The target is small ribosomal subunit protein uS15: MTVSKERKAELTAEFGATPQDTGNPRVQVAILTERIRELTEHMKSHQKDFHTRRGLLMLVGRRRRLLSYIKKNDILEYRELIAKLGIRDNIQ

The starting binder is a nanobody, numbered sequentially along its chain: QLQLVESGGGLVQAGGSLRLSCTASGSMSIAGWFRQGPGKEREFVAVISHDGGTAYYVDSVKGRFTISRDNAKNTLYLQMNSLKSEDTAVYYCAAKISPDTPKQYWGKGTRVTVSS

Here is the predicted structure of the unmutated complex.
């Protein structure tokens, strides 16, 4: 299941500066994390769905790049964000 | 524009306790503690939300360290219990003025040495 329009609006309000702040890297990380968790759960019962597995790996890579950007520019925000979302600290 | 001054560092035996303070020249939003041990890169210790309601810690200090704040005094605290030699470092306070900007301010640090 993809992240609904309503759920995206909730995440934008929680992580963005305004309700229209959909381009905010923090908001994008939150949305990606939800998608990654949904696809990870899907893969537990669909281990041979190679198209979805490739898509999952691409989302993980995209989230890592955004987190690297946030860490470089705002270390306090990075630390709070990864802890709030339950993301492992793998960014150098 | 935000000045941060740490205090409370010193020499303490393993198993002991210290309380660090960080006094800011004005209001802080998100704030936290970092440390740099000898020959190491600076590492995250703890971060606390603007209202003090939520705090997060690096795994190595969970259960031993407590971050807190007193917004009326513009002061951030780190209570360090059950200290280990690995906790030896210069401890730095960091804070933002606003959650909406990336600008972060840093103190000069306070030294903590834990002897075995």

Every structure and outcome here is a model's prediction, and none comes from an experiment.

Is the binder's Y56K, K96G, Q104Y mutant predicted to bind more strongly than the starting design? No, it is predicted to be far weaker. In the starting design, Y56 rests against the target's helical E80, A83 and K84, K96 forms a salt bridge with target D74, and Q104 hydrogen-bonds to the backbone of target I75 and L76. The mutant cannot be placed reliably on the target, and no single mutation can take the blame. The starting design remains the template, the best design so far and the one that receives new mutations.

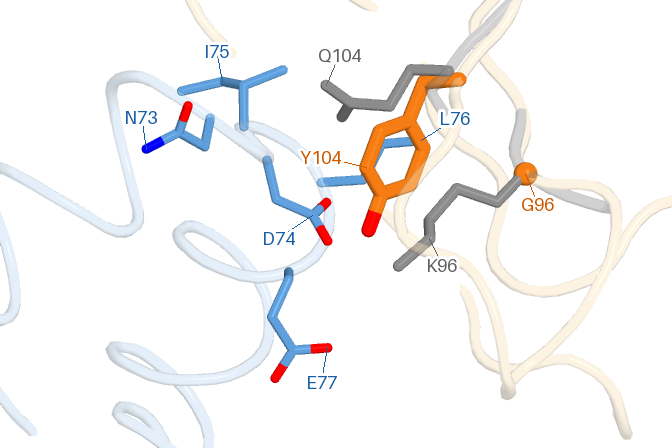
Binder mutations Q104Y and K96G are laid onto the template's pose near target N73 through E77, with old side chains gray, new ones orange and target residues blue. Only one of the repeated predictions is pictured each time, with dashes for its possible hydrogen bonds; a bond that most other predictions lack is treated as absent in the text.

How would you classify the predicted effect of G32R with Y56P on affinity: enhancing, neutral or detrimental? Strongly detrimental. Binder G32 only grazes target L76, so there may be little room for arginine, while proline removes the ring that Y56 lays against the target helix. Either could explain why no convincing complex emerges, and neither is kept.

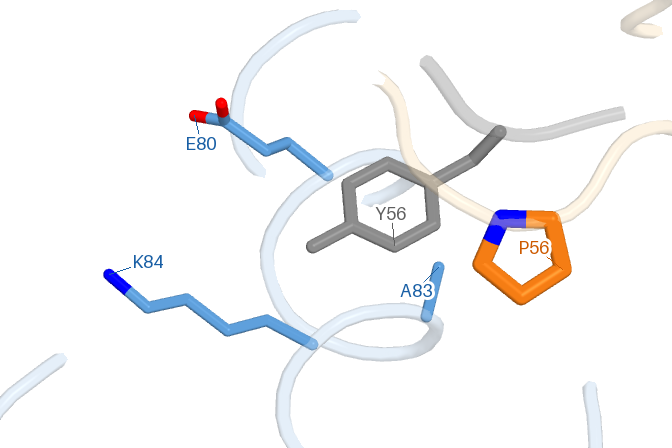
Binder mutation Y56P is overlaid on the template's pose beside target E80, A83 and K84.

What do G32E and Q104Y do to the binder's computed affinity? They lower it sharply. Glutamate would bring a charge near the hydrophobic target L76, and tyrosine may be too bulky to reproduce the backbone hydrogen bonds of binder Q104. Both ideas are inferences, since the mutant's placement is uncertain. The template stays.

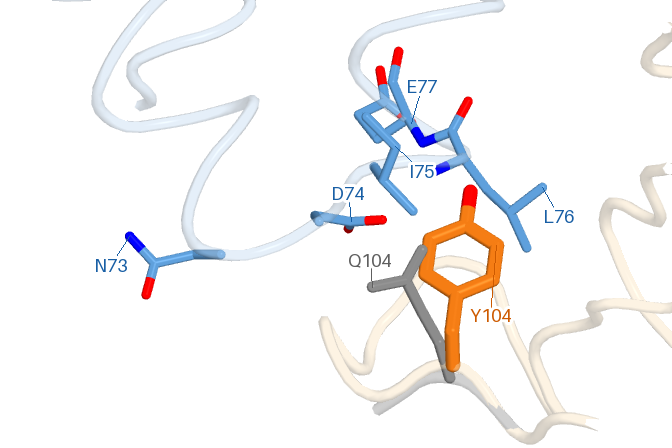
Binder mutation Q104Y appears on the template's pose with target N73 through E77.

Is there any predicted binding benefit from K96R alone? None, it is a major liability. In the binder's CDR3 loop, K96 lies against target D74 and L76 and pairs with the charge of D74. Arginine keeps the positive charge, yet the mutant has no dependable binding geometry. Its broader, flat tip may fit this spot poorly, so lysine is retained.

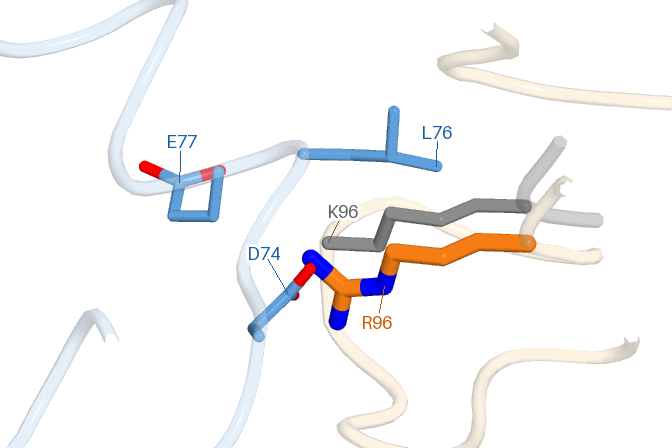
Binder mutation K96R is shown with target D74, L76 and E77.

Do I30W and A31V compromise modelled recognition of the target? Yes, severely. In the binder's CDR1 loop, I30 sits against target L76 and E80, and A31 just brushes L76. Both replacements are larger and might crowd the helix, though there is no trustworthy pose in which to check. Both are dropped.

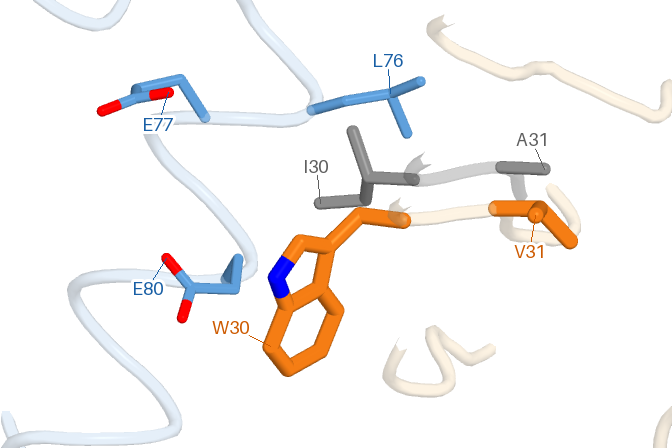
Binder mutations I30W and A31V are drawn beside target L76, E77 and E80.

Is the G32P, P102T mutant expected to be a stronger binder? No, it is predicted to be weaker. Proline at binder position 32 restricts a flexible backbone near target L76, while threonine replaces the ring that P102 rests on target D74. The model cannot settle on a complex, the two effects cannot be separated, and the template is unchanged.

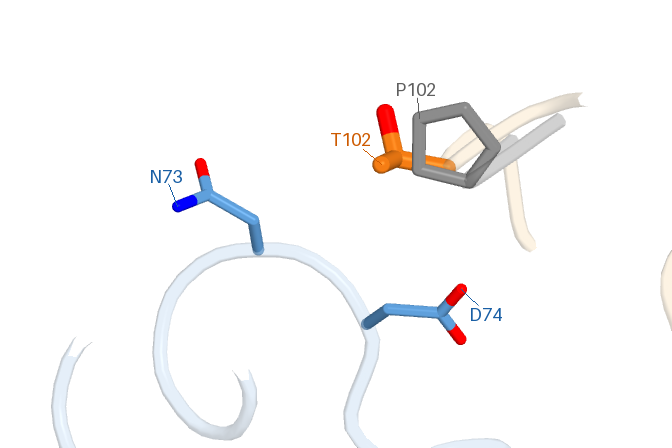
Binder mutation P102T is laid onto the template's pose next to target N73 and D74.

Is the computed effect of V47N with K96I on affinity enhancing, neutral or detrimental? Detrimental, by a wide margin. Binder V47 offers a nonpolar surface to target R79 and E80, which asparagine would make polar. Isoleucine at binder position 96 cannot form the salt bridge to target D74. Either loss might account for the lack of a reliable pose, and the pair is discarded.

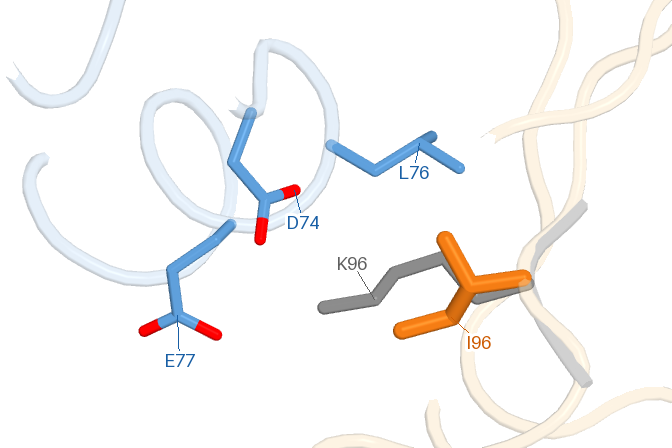
Binder mutation K96I is overlaid on the template's pose with target D74, L76 and E77.

What does I30R do to predicted affinity? It lowers it greatly. Arginine might seem a good partner for the nearby target E77 and E80, but binder I30 also touches target L76, and the mutant finds no clear way to dock. A compact hydrophobic side chain probably matters more here than a complementary charge, and isoleucine stays.

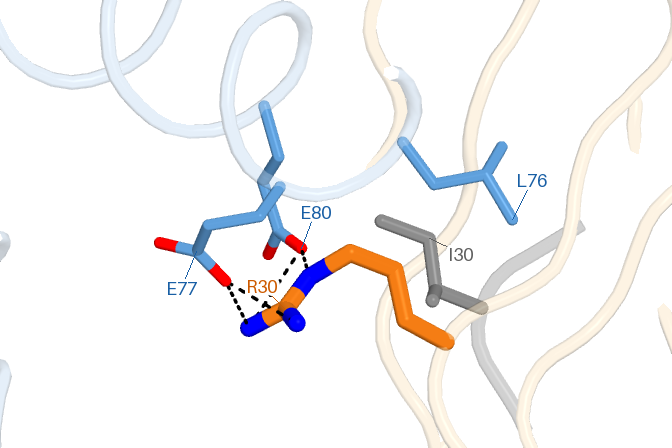
Binder mutation I30R is shown beside target L76, E77 and E80.

Is any binding benefit expected from P102N? No benefit and no harm are predicted. Where binder P102 leans on target D74, asparagine only skims N73 and D74, and binder Q104 also stops packing against target L76. These contacts appear to be dispensable in this setting. With nothing gained, the template keeps its proline.

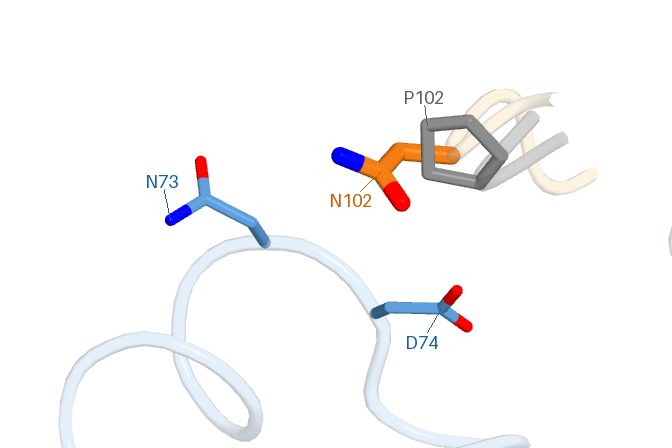
Binder mutation P102N is drawn with target N73 and D74.

Do S49E, Y56E and D100F compromise predicted recognition? Yes, they do. Binder S49 lightly touches target E80 and Y56 lies against it, so two new glutamates could be repelled there. Binder D100, which grazes target A17, loses its charge and gains bulk. Without a credible pose the cause stays open, and none of the three is carried forward.

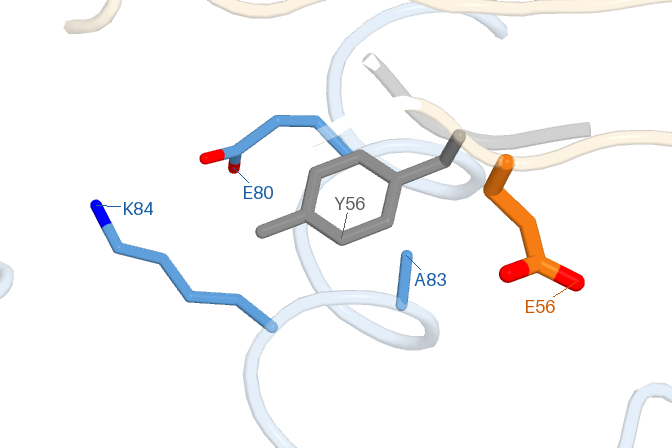
Binder mutation Y56E is shown with target E80, A83 and K84.

Is the H50R, I97V, Q104N mutant predicted to be a stronger binder? Yes, stronger. Binder positions 50 and 97 make no lasting target contact before or after. N104 keeps the hydrogen bonds to the backbone of target I75 and L76 and adds one to D74, although it no longer packs against I75. Binder K96 also gains a salt bridge to target E77. The shorter amide plausibly suits the start of this helix, but it is not tested alone. All three mutations enter the template.

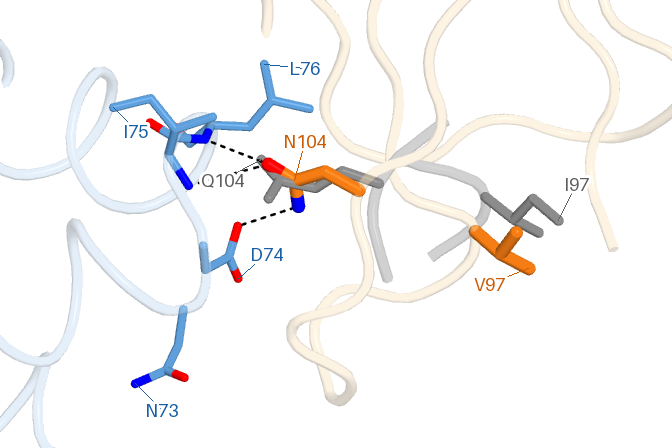
Binder mutations Q104N and I97V are drawn with target N73 through L76.

How would you classify N104V for modelled affinity: enhancing, neutral or detrimental? Detrimental. Valine touches target I75 and L76, but the hydrogen bonds to their backbone and to D74 disappear, as does the bridge from binder K96 to target E77. Backbone groups at the start of a helix often need polar partners, which may be why packing alone falls short. Asparagine is kept.

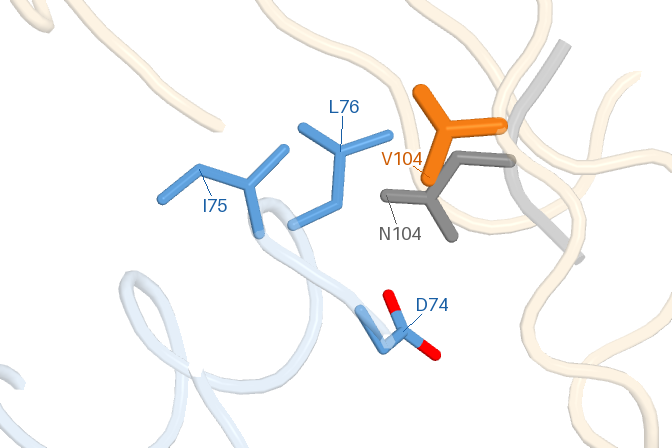
Binder mutation N104V is shown beside target D74, I75 and L76.

What do A94I, D100L and P102N do to expected affinity? They lower it a great deal. Binder I94 still meets target L76, and N102 still meets D74. L100 loses a faint touch on target A17, and binder F34 loses its contact with target L76. These modest shifts do not explain so large a drop. P102N is neutral on the earlier template, so suspicion leans toward the other two. None is adopted.

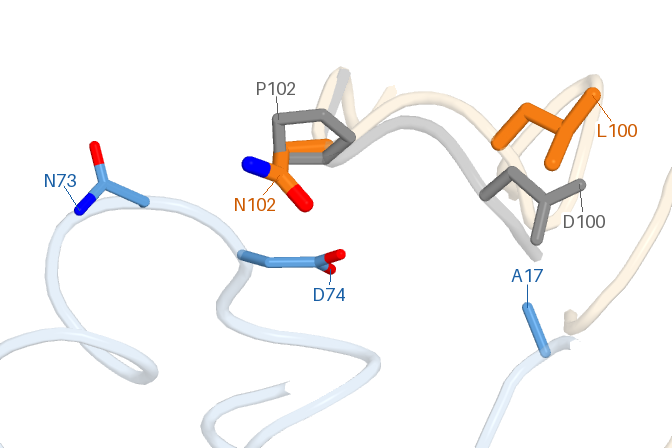
Binder mutations P102N and D100L are drawn with target A17, N73 and D74.

Does the model show any binding benefit from Y56R? Yes, a predicted benefit. Tyrosine lies against target E80, A83 and K84, whereas arginine packs against I82 and A83 and hydrogen-bonds to the backbone of I82 and I87, where the helix gives way to a loop. Exposed carbonyl oxygens at a helix end likely suit this long, positively charged donor. Elsewhere, binder I30, S49 and T54 gain packing against target E77, E80 and A83, respectively. This single mutation earns the credit and joins the template.

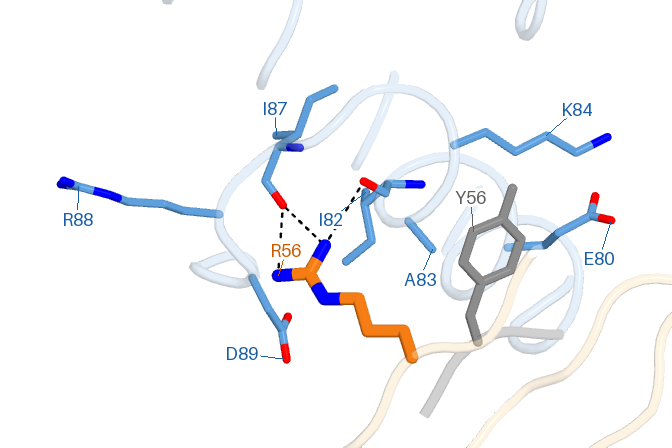
Binder mutation Y56R is shown among target E80, I82, A83, K84 and I87.

Do S49Y and P102Y compromise recognition in the model? Yes, badly. Binder S49 now sits against target E80, and P102 against target D74. Two aromatic rings may not fit where these small residues do, but the mutant cannot be positioned with confidence and neither mutation is isolated. The template holds.

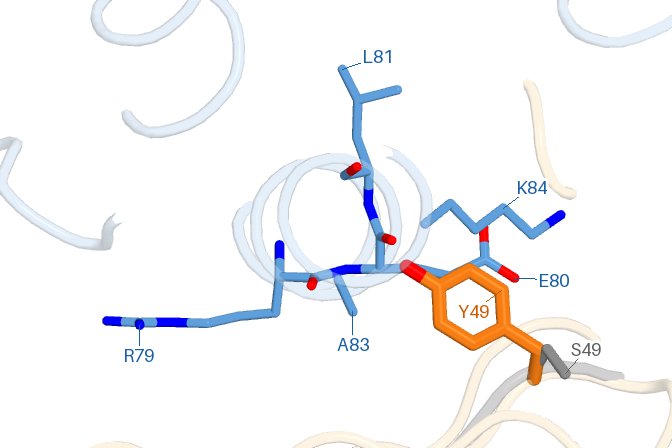
Binder mutation S49Y is laid onto the template's pose near target R79, E80, L81, A83 and K84.

Is the M28I, P99R mutant computed to be a stronger binder? Yes, it is. Binder position 28 has no persistent target contact with either side chain. P99 only brushes target E77, while R99 reaches another part of the surface, hydrogen-bonding to the backbone of target E14 and lying against R26. It also comes close to the like charges of target R26 and K84. The new contacts may outweigh that repulsion, though an indirect contribution from M28I cannot be excluded. Both mutations are carried forward.

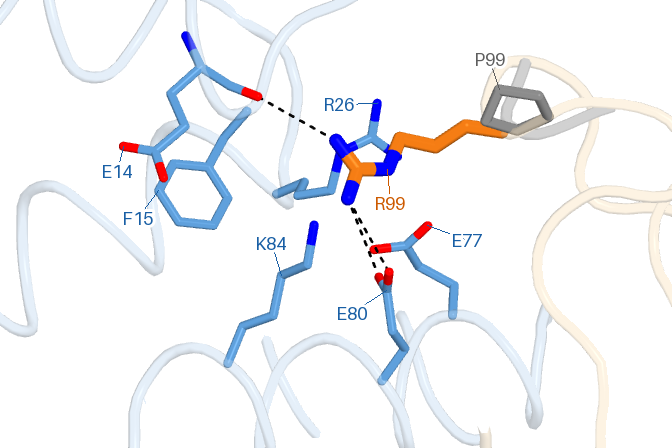
Binder mutation P99R is drawn with target E14, F15, R26, E77, E80 and K84.

Is R56Y enhancing, neutral or detrimental for predicted affinity? Detrimental. The restored tyrosine rests on target A83 and K84 but lacks the hydrogen bonds to the backbone of I82 and I87. The extra packing that binder I30, S49 and T54 gain alongside arginine also vanishes. This reversal supports the idea that R56 helps seat the surrounding surface, and arginine remains.

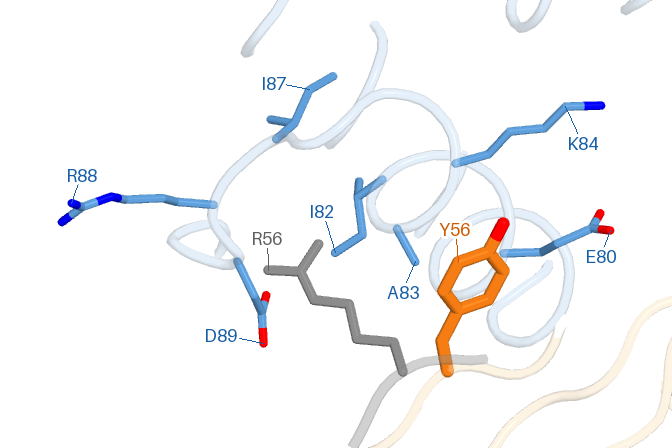
Binder mutation R56Y is shown among target E80, I82, A83, K84 and I87.

The best design overall carries M28I, H50R, Y56R, I97V, P99R and Q104N. It is predicted to bind far better than the starting design, and its interface is modelled with confidence.

Its sequence is: QLQLVESGGGLVQAGGSLRLSCTASGSISIAGWFRQGPGKEREFVAVISRDGGTARYVDSVKGRFTISRDNAKNTLYLQMNSLKSEDTAVYYCAAKVSRDTPKNYWGKGTRVTVSS

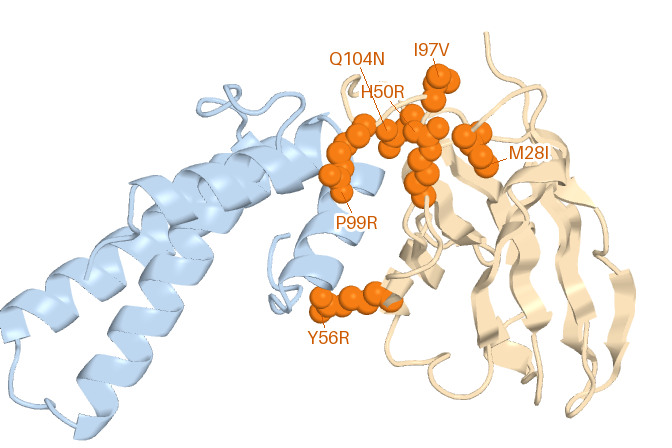
The whole final complex shows the target in pale blue and the binder in pale orange, with side chains that differ from the start as orange spheres.

What, then, does this target want from a binder? The predictions favor hydrophobic cover over target I75 and L76, supplied by binder I30, F34, A94 and W106, with F44 and V47 against target R79. They also favor polar partners at both ends of that helix. At its start, binder position 104 does best with a short amide that bonds to the backbone, and position 96 with a lysine paired to target D74. At its far end, binder position 56 does best with arginine. Another arginine at 99 appears to extend the interface to target E14 and R26, and binder D100 forms a salt bridge with that same R26 in the final design.

The predictions argue against arginine at binder positions 30 and 96, valine at 104 and a return to tyrosine at 56. More tentatively, because the evidence comes from combined mutations, they favor keeping binder positions 31, 32, 49 and 94 small, retaining aspartate at 100, and avoiding new acidic side chains opposite target E80.